# Editing a minibinder against a thioredoxin-like protein

The target was a thioredoxin-like protein from Gammaproteobacteria.

Target sequence: MARWMSSILLCLALVATSTHAGWKTALTELDDIGKIAQKSAELKLPIMLVFSAEWCEFCEVLDEKVFTPMVKNRLYDEKVVLLRHVGVDLQDPITLWDGRTMKKSQWAYEIDADLTPTVLFVDAYGKEIAPRIVGIQTLDLYATVIHQNINTAYRNMGLDKQIPSTPRALELQKQN

Starting binder: MRRVPLEDVRRLVRELLGRLFGDDADFDVRVRRLPGRNRFLVTYTNKKTGETRRGVALVRDDDDDDDDDDVVTLFMYRRD

Structure prediction before any mutation:
């Protein structure tokens, strides 16, 4: 009885740890639009919203190759952009700029951001201030397009600032 | 507005999947034309695992530019 129960528990533990396939984004999940809007106004930074889902294999690759480095190097969030994730597969409610509350999945559907991955660039009022990035056209240039769109967002916010065109150039600029 | 041949779409999709998942990934790629211009349902099966996934491809045709190939964009909008 005890040997059999111990063997089952070990197998179940191994299965639970080895076969739980959900990937988890490195990005901070958006939970309070009012708070991020206040930060955007205070820091004078655009808000960058990354819409993705656990079932999106393209999103998982993008998170590993692009967003994880952006988080780990600490050069982006609260420095050049406010960087947040929106899980389009999440049932969590969110209160929007207009005061409506709905599931994140419903919000993503309403704004066509359920085509994953999709990246939005918005101001403190939720207005899109740079072109969206829908899907993946190339992995190698994805971060370059992000940098271009951050700079476009700065211009549309009336800010006199810009970042270099690539992550590597941004890293070099911040040394010294 | 040139309609992109299905074989060209399959090749572009396979190349992008290889860059996303690694060149040693071996996918069986099927494409089917969707309503609208140059939109395609993509079904790809990992030959090692038998797992099948679906995505959507948008292809921008390059009918005025001999310097560039057609460009494919991939996305997903649900698990099933």
């Amino acid at each position: 009885m005890a040997r059999w129960m111990s063997s089952i528990l070990l197998c179940l533990a191994l299965v639970a740890t080895s076969t739980h396939a959900g990937w988890k984004t490195a990005l901070t999940e958006l939970d309070d639009i009012g708070k991020i809007a206040q930060k955007s106004a205070e820091l004078k930074l655009p808000i960058m919203l990354v819409f993705s889902a656990e079932w999106c294999e393209f999103c998982e690759v993008l998170d590993e190759k692009v967003f994880t480095p952006m988080v780990k190097n600490r050069l982006y969030d609260e420095k050049v952009v406010l960087l947040r994730h929106v899980g389009v597969d999440l049932q969590d409610p969110i209160t929007l700029w207009d005061g409506r509350t709905m599931k994140k999945s419903q919000w993503a559907y309403e704004i066509d951001a359920d085509l994953t991955p999709t990246v939005l660039f918005v101001d403190a009022y939720g207005k899109e201030i740079a072109p969206r990035i829908v899907g993946i056209q190339t992995l190698d240039l994805y971060a370059t397009v992000i940098h271009q769109n951050i700079n476009t967002a700065y211009r549309n916010m009336g800010l006199d600032k810009q970042i270099p065109s690539t992550p590597r150039a941004l890293e070099l600029q911040k040394q010294n | 507005m040139r309609r992109v041949p299905l074989e060209d779409v399959r090749r572009l999709v396979r190349e992008l999947l290889g860059r996303l998942f690694g060149d040693d990934a071996d996918f069986d790629v099927r494409v089917r034309r969707l309503p609208g211009r140059n939109r395609f349902l993509v079904t790809y099966t990992n030959k090692k695992t038998g797992e099948t996934r679906r995505g959507v491809a948008l292809v921008r045709d390059d009918d005025d530019d001999d310097d560039d190939d057609d460009v494919v964009t991939l996305f997903m909008y649900r698990r099933d």

All structures and outcomes here were computed, and none was confirmed by experiment.

## Variant 1: Arg79Gly

The binder's Arg79 sat in a loop and made no lasting contact with the target. With Arg79Gly, affinity was predicted to hold steady. Glycine made no lasting contact either, so there was probably little to lose. The starting binder remained the working design.

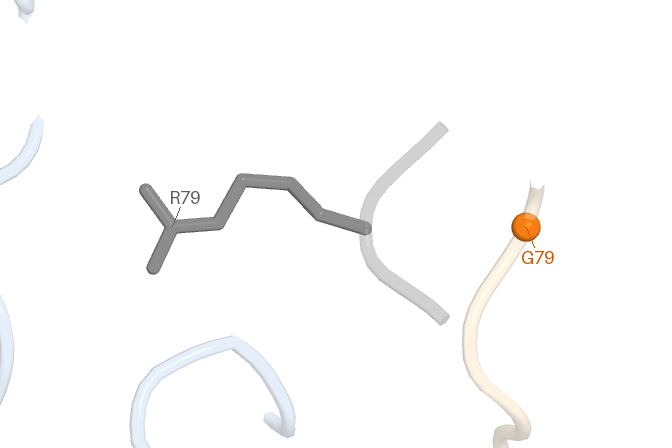
Arg79Gly, with the old binder laid onto the new pose, the old side chain gray and the new one orange; target residues, blue in other close-ups, are too distant to appear. Each close-up shows one of several predicted models, with close polar atoms joined by dashes; only those that persist from model to model count as bonds in the text.

## Variant 2: Leu20Phe

Leu20, in the binder's first helix, rested against target Phe58, Val61, Ile136 and Leu139. Leu20Phe was predicted to make a poorer binder than the working design and was dropped. The ring kept those partners and also reached target Leu62, so lost contacts did not explain the result. This hydrophobic patch may accommodate leucine more comfortably than a larger, rigid ring.

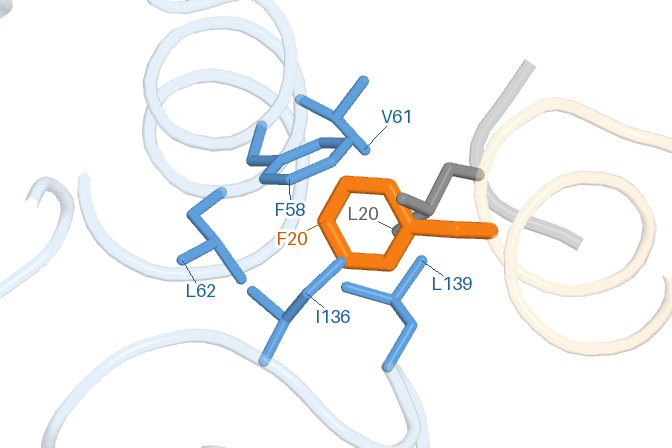
Leu20Phe among target Phe58, Val61, Leu62, Ile136 and Leu139.

## Variant 3: Leu58Val/Phe75Tyr/Tyr77Arg

In the binder, Leu58 of strand 3 had no steady partner, Phe75 of strand 4 lay against target Leu115, and loop residue Tyr77 grazed target Trp55, Asp114 and Leu115. Modelling suggested better binding, and this variant became the working design.

Val58 stayed off the interface and Tyr75 still met target Leu115. Arg77 also leaned on Leu115 and formed a salt bridge with target Asp114, while binder Arg78 gained one with target Asp89. Pairing with these acidic residues plausibly helped, although no edit was tested alone.

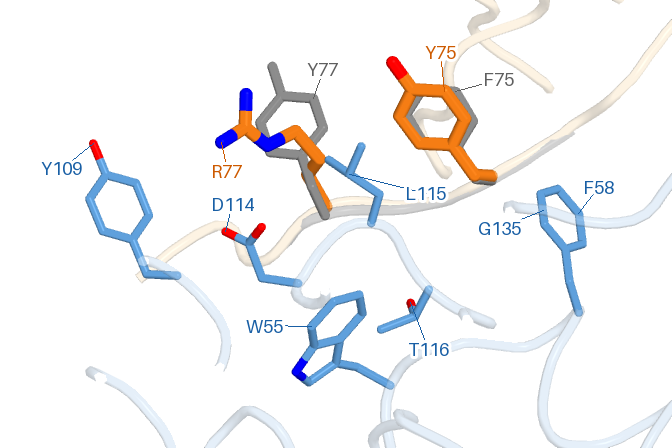
Phe75Tyr/Tyr77Arg near target Trp55, Asp114 and Leu115.

## Variant 4: Leu16Lys/Phe21Asp/Arg78Lys

On the binder's first helix, Leu16 touched target Gln137, and Phe21 covered target Glu57, Phe58 and Val61. Loop residue Arg78 met target Trp55 and Asp89. The predicted bottom line was far poorer binding, and the working design stood.

Lys78 preserved arginine's contacts and Lys16 hydrogen-bonded to the backbone of target Gln137, but Asp21 lost all steady contact. Replacing an aromatic ring with a negative charge near target Glu57 was a likely cost, though the edits could not be separated.

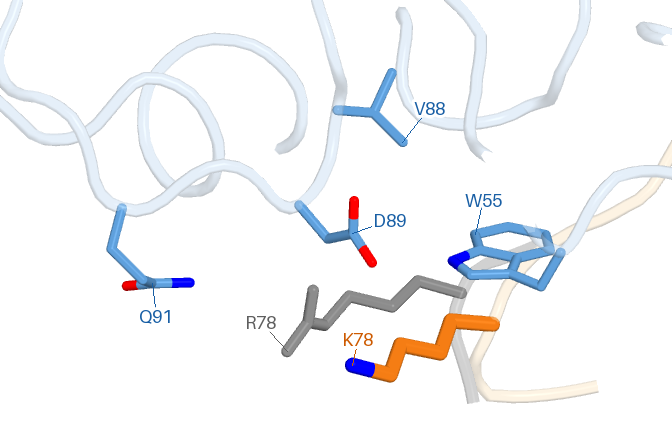
Arg78Lys beside target Trp55, Val88, Asp89 and Gln91.

## Variant 5: Arg19Asp/Phe21Asn/Leu74Phe

The binder's helical Arg19 brushed target Leu139 and Asp140, while Phe21 lay on target Glu57, Phe58 and Val61. Leu74, in strand 4, pressed against target Phe58 and shared a backbone hydrogen bond with target Ile136. With these edits, affinity was expected to fall sharply, and they were discarded. The binder could not be placed reliably, leaving no new contacts to read. Changing two partners of target Phe58 together may have disrupted the hydrophobic centre of the interface.

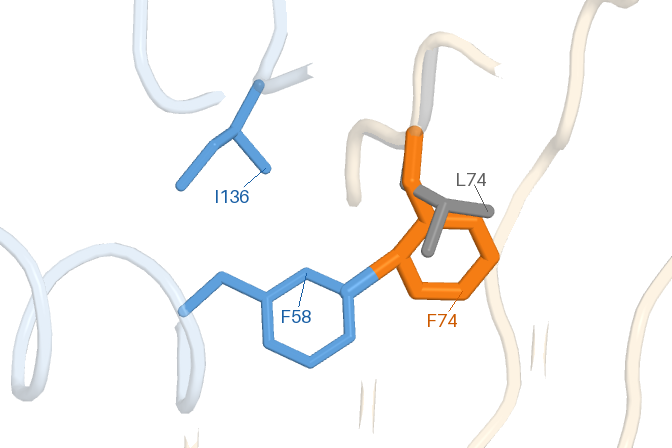
Leu74Phe with target Phe58 and Ile136.

## Variant 6: Leu16Phe/Tyr75Arg/Arg78Glu

Binder Leu16 touched target Gln137, Tyr75 touched target Leu115, and Arg78 engaged target Trp55 and Asp89. The prediction was a far poorer binder than the working design, which was retained.

The binder shifted on the target. Phe16 met target Phe58 and Ile136, Arg75 traded its packing for a hydrogen bond to the backbone of target Val134, and Glu78 landed beside target Glu57, as did binder Glu51. Charge repulsion and the altered pose may both have hurt, but no single edit could be blamed.

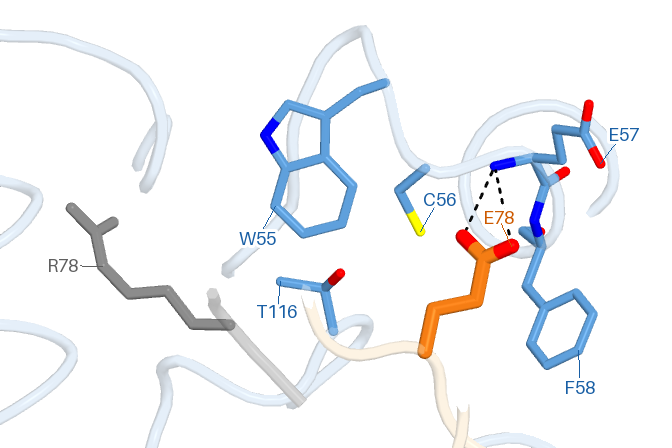
Arg78Glu near target Trp55, Cys56, Glu57, Phe58 and Thr116, with the old binder laid onto the new pose.

## Variant 7: Arg19Tyr/Val72Ile/Leu74Asp

Binder Arg19 skimmed target Leu139 and Asp140, and Val72 of strand 4 skimmed target Ile136 and Gln137. Leu74 held target Phe58 and Ile136. Modelling suggested much weaker binding, so the edits were left behind. No trustworthy pose emerged. Burying aspartate against an aromatic ring would strip water from its charge without offering a partner, which made Leu74Asp a plausible but unproven cause.

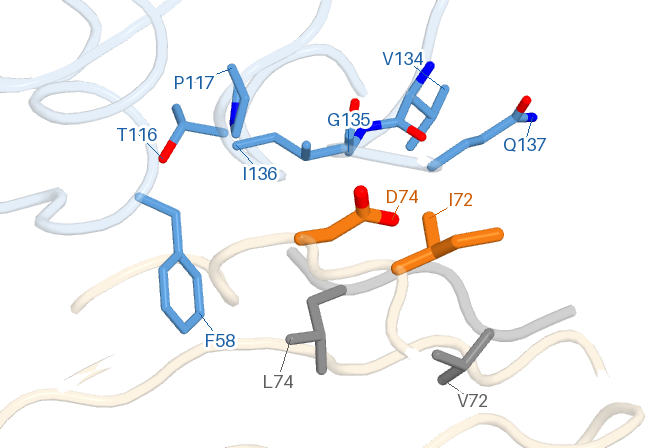
Leu74Asp/Val72Ile near target Phe58, Thr116, Ile136 and Gln137.

## Variant 8: Leu74Phe

Here only binder Leu74 changed, the residue whose side chain met target Phe58 and whose backbone bonded to target Ile136. The computed verdict was far poorer binding, and leucine stayed.

Phe74 kept both interactions, but binder Tyr44 lost its packing against target Phe58, Leu16 lost target Gln137, and Glu51 came near target Glu57. The larger ring probably disturbed its neighbours. This edit alone could have accounted for a large loss in variant 5, though that did not clear the other edits there.

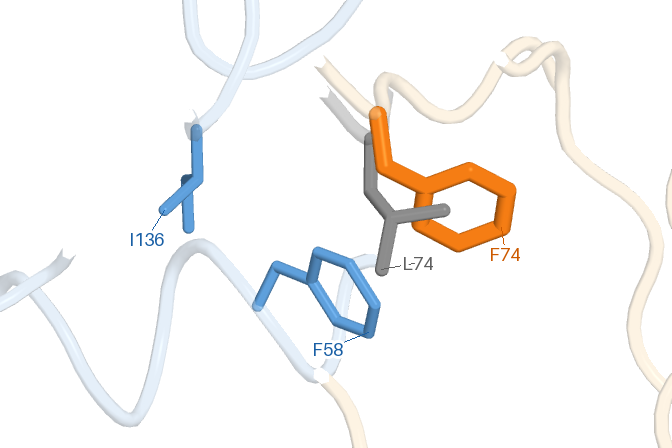
The lone Leu74Phe edit beside target Phe58 and Ile136.

## Variant 9: Val72Leu/Leu74Phe/Arg77Met

Binder Val72 lightly touched target Ile136 and Gln137, Leu74 engaged target Phe58 and Ile136, and Arg77 met target Asp114 and Leu115. For a binder carrying all three edits, affinity was predicted to drop steeply, and none was kept.

Leu72 remained peripheral and Phe74 retained leucine's contacts. Met77 merely grazed target Trp55, and the salt bridges to target Asp114 and Asp89 disappeared. Given variant 8, Phe74 was probably damaging enough by itself, so the cost of losing those bridges stayed unclear.

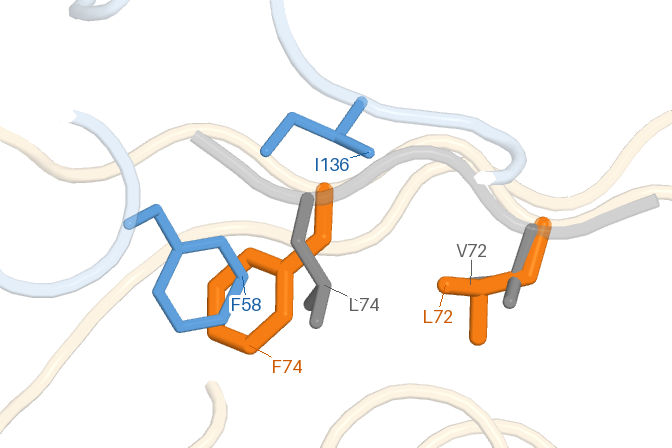
Leu74Phe/Val72Leu with target Phe58 and Ile136.

## Variant 10: Arg78Tyr

The binder's Arg78 lay against target Trp55 and formed a salt bridge with target Asp89. Arg78Tyr was predicted to be on par with the working design and was not adopted. Tyrosine kept the tryptophan contact without the bridge, suggesting that this charge pair contributed little or that aromatic packing compensated.

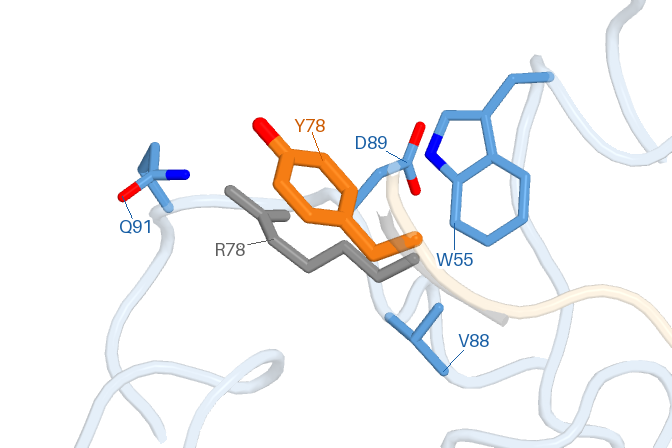
Arg78Tyr beside target Trp55, Val88, Asp89 and Gln91.

## Variant 11: Arg19Ile/Tyr75Leu/Met76Thr

Binder Arg19 brushed target Leu139 and Asp140, and Tyr75 rested on target Leu115. Met76, in strand 4, reached target Trp55, Cys56 and Phe58, while its backbone hydrogen-bonded to target Thr116. The calculation pointed to poorer binding, leaving the working design unchanged.

Ile19 stayed marginal and Leu75 still touched target Leu115. Thr76 kept the backbone bonds but lost methionine's packing. A short, branched side chain probably could not span that gap, although the other edits may have contributed.

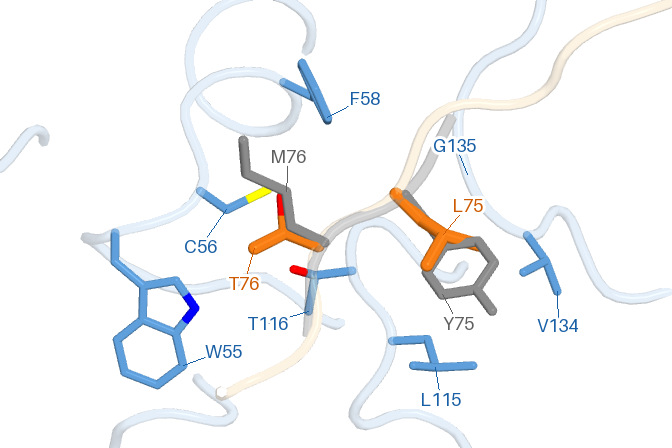
Met76Thr/Tyr75Leu near target Trp55, Cys56, Phe58, Leu115 and Thr116.

## Variant 12: Val71Leu/Leu74Ala/Met76Ile

Along the binder's strand 4, Val71 touched target Gln137, Leu74 met target Phe58 and Ile136, and Met76 met target Trp55, Cys56, Phe58 and Thr116. The predicted result was much poorer binding, and the variant was set aside. Its placement was too uncertain to assign contacts. Alanine may have left a cavity beside target Phe58, and isoleucine, branched like threonine, may have lacked methionine's reach.

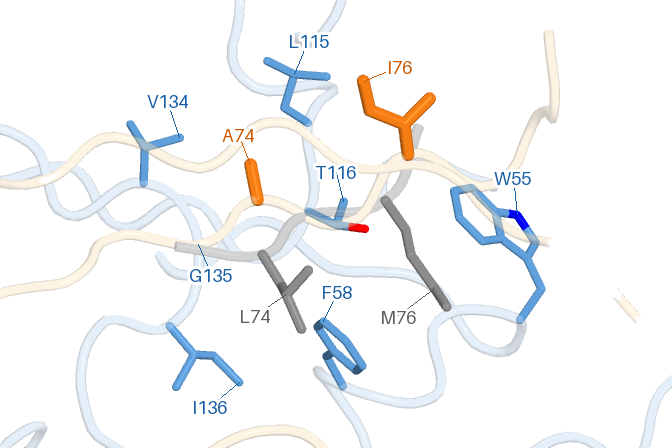
Met76Ile/Leu74Ala near target Trp55, Phe58, Thr116 and Ile136.

## Variant 13: Met76Gln

Binder Met76 lay across target Trp55, Cys56 and Phe58, with its backbone tied to target Thr116. With Met76Gln, affinity was expected to stay about level, and methionine was retained.

Gln76 lost target Trp55, kept the other contacts and added a hydrogen bond to the backbone of target Glu57. The position evidently tolerated a polar tip, perhaps because glutamine resembles methionine in length and flexibility.

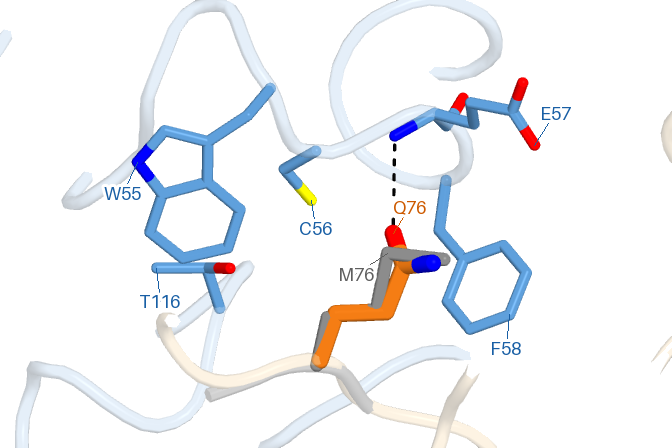
Met76Gln among target Trp55, Cys56, Glu57, Phe58 and Thr116.

## Variant 14: Thr73Leu/Leu74Ile/Tyr75Ile

In the binder's strand 4, Thr73 touched target Gly135 and hydrogen-bonded to target Gln137. Leu74 met target Phe58 and Ile136, and Tyr75 met target Leu115. The combination was modelled as a far poorer binder than the working design and went no further. No dependable pose was found. Removing threonine's hydroxyl and reshaping the next two side chains may have spoiled the strand's fit, even though every replacement was hydrophobic.

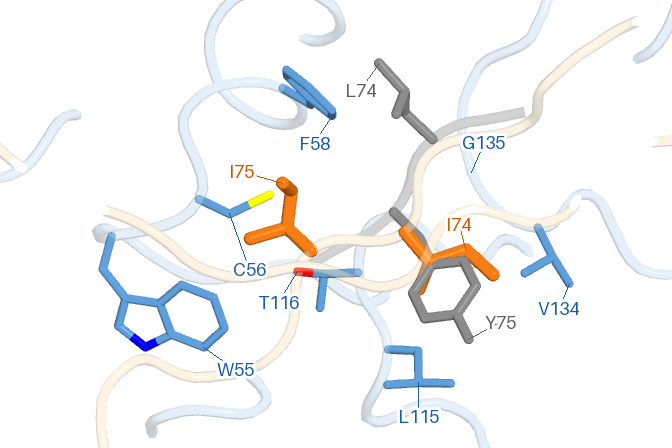
Tyr75Ile/Leu74Ile near target Phe58, Leu115, Thr116 and Gly135.

## Variant 15: Met76Lys

The binder's Met76 contacted target Trp55, Cys56 and Phe58 through its side chain and target Thr116 through its backbone. Modelling Met76Lys suggested better binding, and it joined the working design.

Lys76 preserved all those contacts and added packing and a salt bridge with target Glu57, although binder Leu17 lost touch with target Phe58. Lysine's long hydrocarbon stem probably stood in for methionine, while its positive tip supplied a charge pair that glutamine could not.

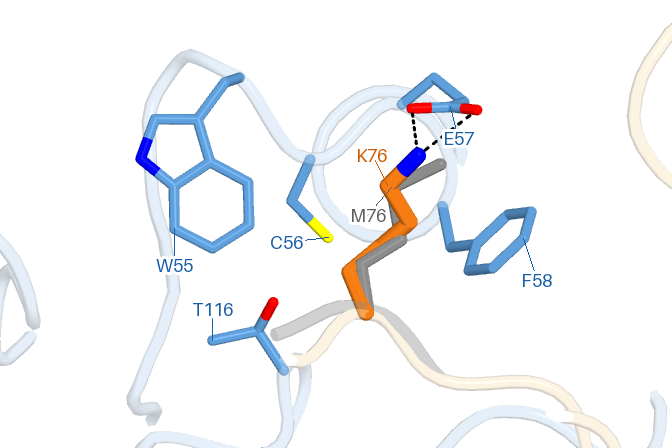
Met76Lys among target Trp55, Cys56, Glu57, Phe58 and Thr116.

## Variant 16: Arg19Ser/Lys47Val/Arg60Asp

Binder Arg19 just reached target Leu139, while Lys47 in a loop and Arg60 in strand 3 had no lasting target contact. On balance, predicted binding was unaffected, and the edits were not carried forward. Ser19 remained marginal, and Val47 and Asp60 stayed off the interface, which probably explained why so large a change in charge mattered so little.

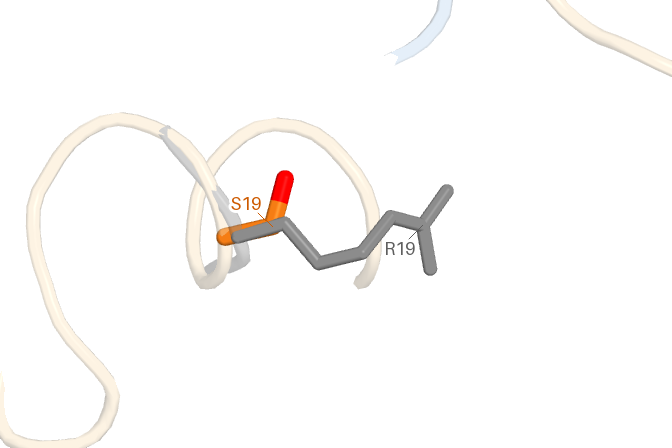
Arg19Ser, with no target residue close enough to be drawn.

## The final design and what the target favors

The best design carried Leu58Val/Phe75Tyr/Met76Lys/Tyr77Arg. It was predicted to bind far better than the starting binder, with a confidently modelled interface.

Final binder: MRRVPLEDVRRLVRELLGRLFGDDADFDVRVRRLPGRNRFLVTYTNKKTGETRRGVAVVRDDDDDDDDDDVVTLYKRRRD

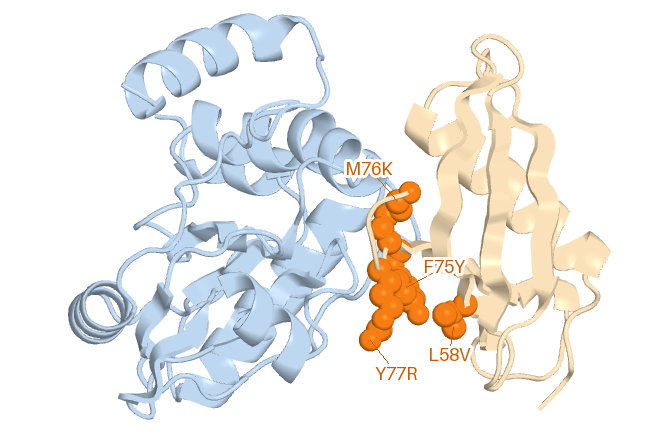
The whole final complex, with the target pale blue, the binder pale orange and side chains that differ from the start as orange spheres.

The predictions favored a binder whose strand 4 formed backbone hydrogen bonds from positions 74 and 76 to target Ile136 and Thr116, with hydrophobic side chains gathered around target Phe58. Leucine was preferred at binder positions 20 and 74, and every variant that replaced Leu74 or Phe21 fared far worse, although Phe21 was never changed alone.

Binder position 76 suited a long, flexible side chain, best of all lysine, which joined binder Arg53 in pairing with target Glu57. Tyr75 and Arg77 rested on target Leu115, but their benefit was seen only in combination, and the bridge to target Asp114 did not persist in the final model. Binder positions 19, 47, 60, 78 and 79 each tolerated a substitution.

The predictions argued against phenylalanine at binder positions 20 and 74. More tentatively, they disfavored small polar residues at 21, short branched residues at 76, and negative charge near target Glu57.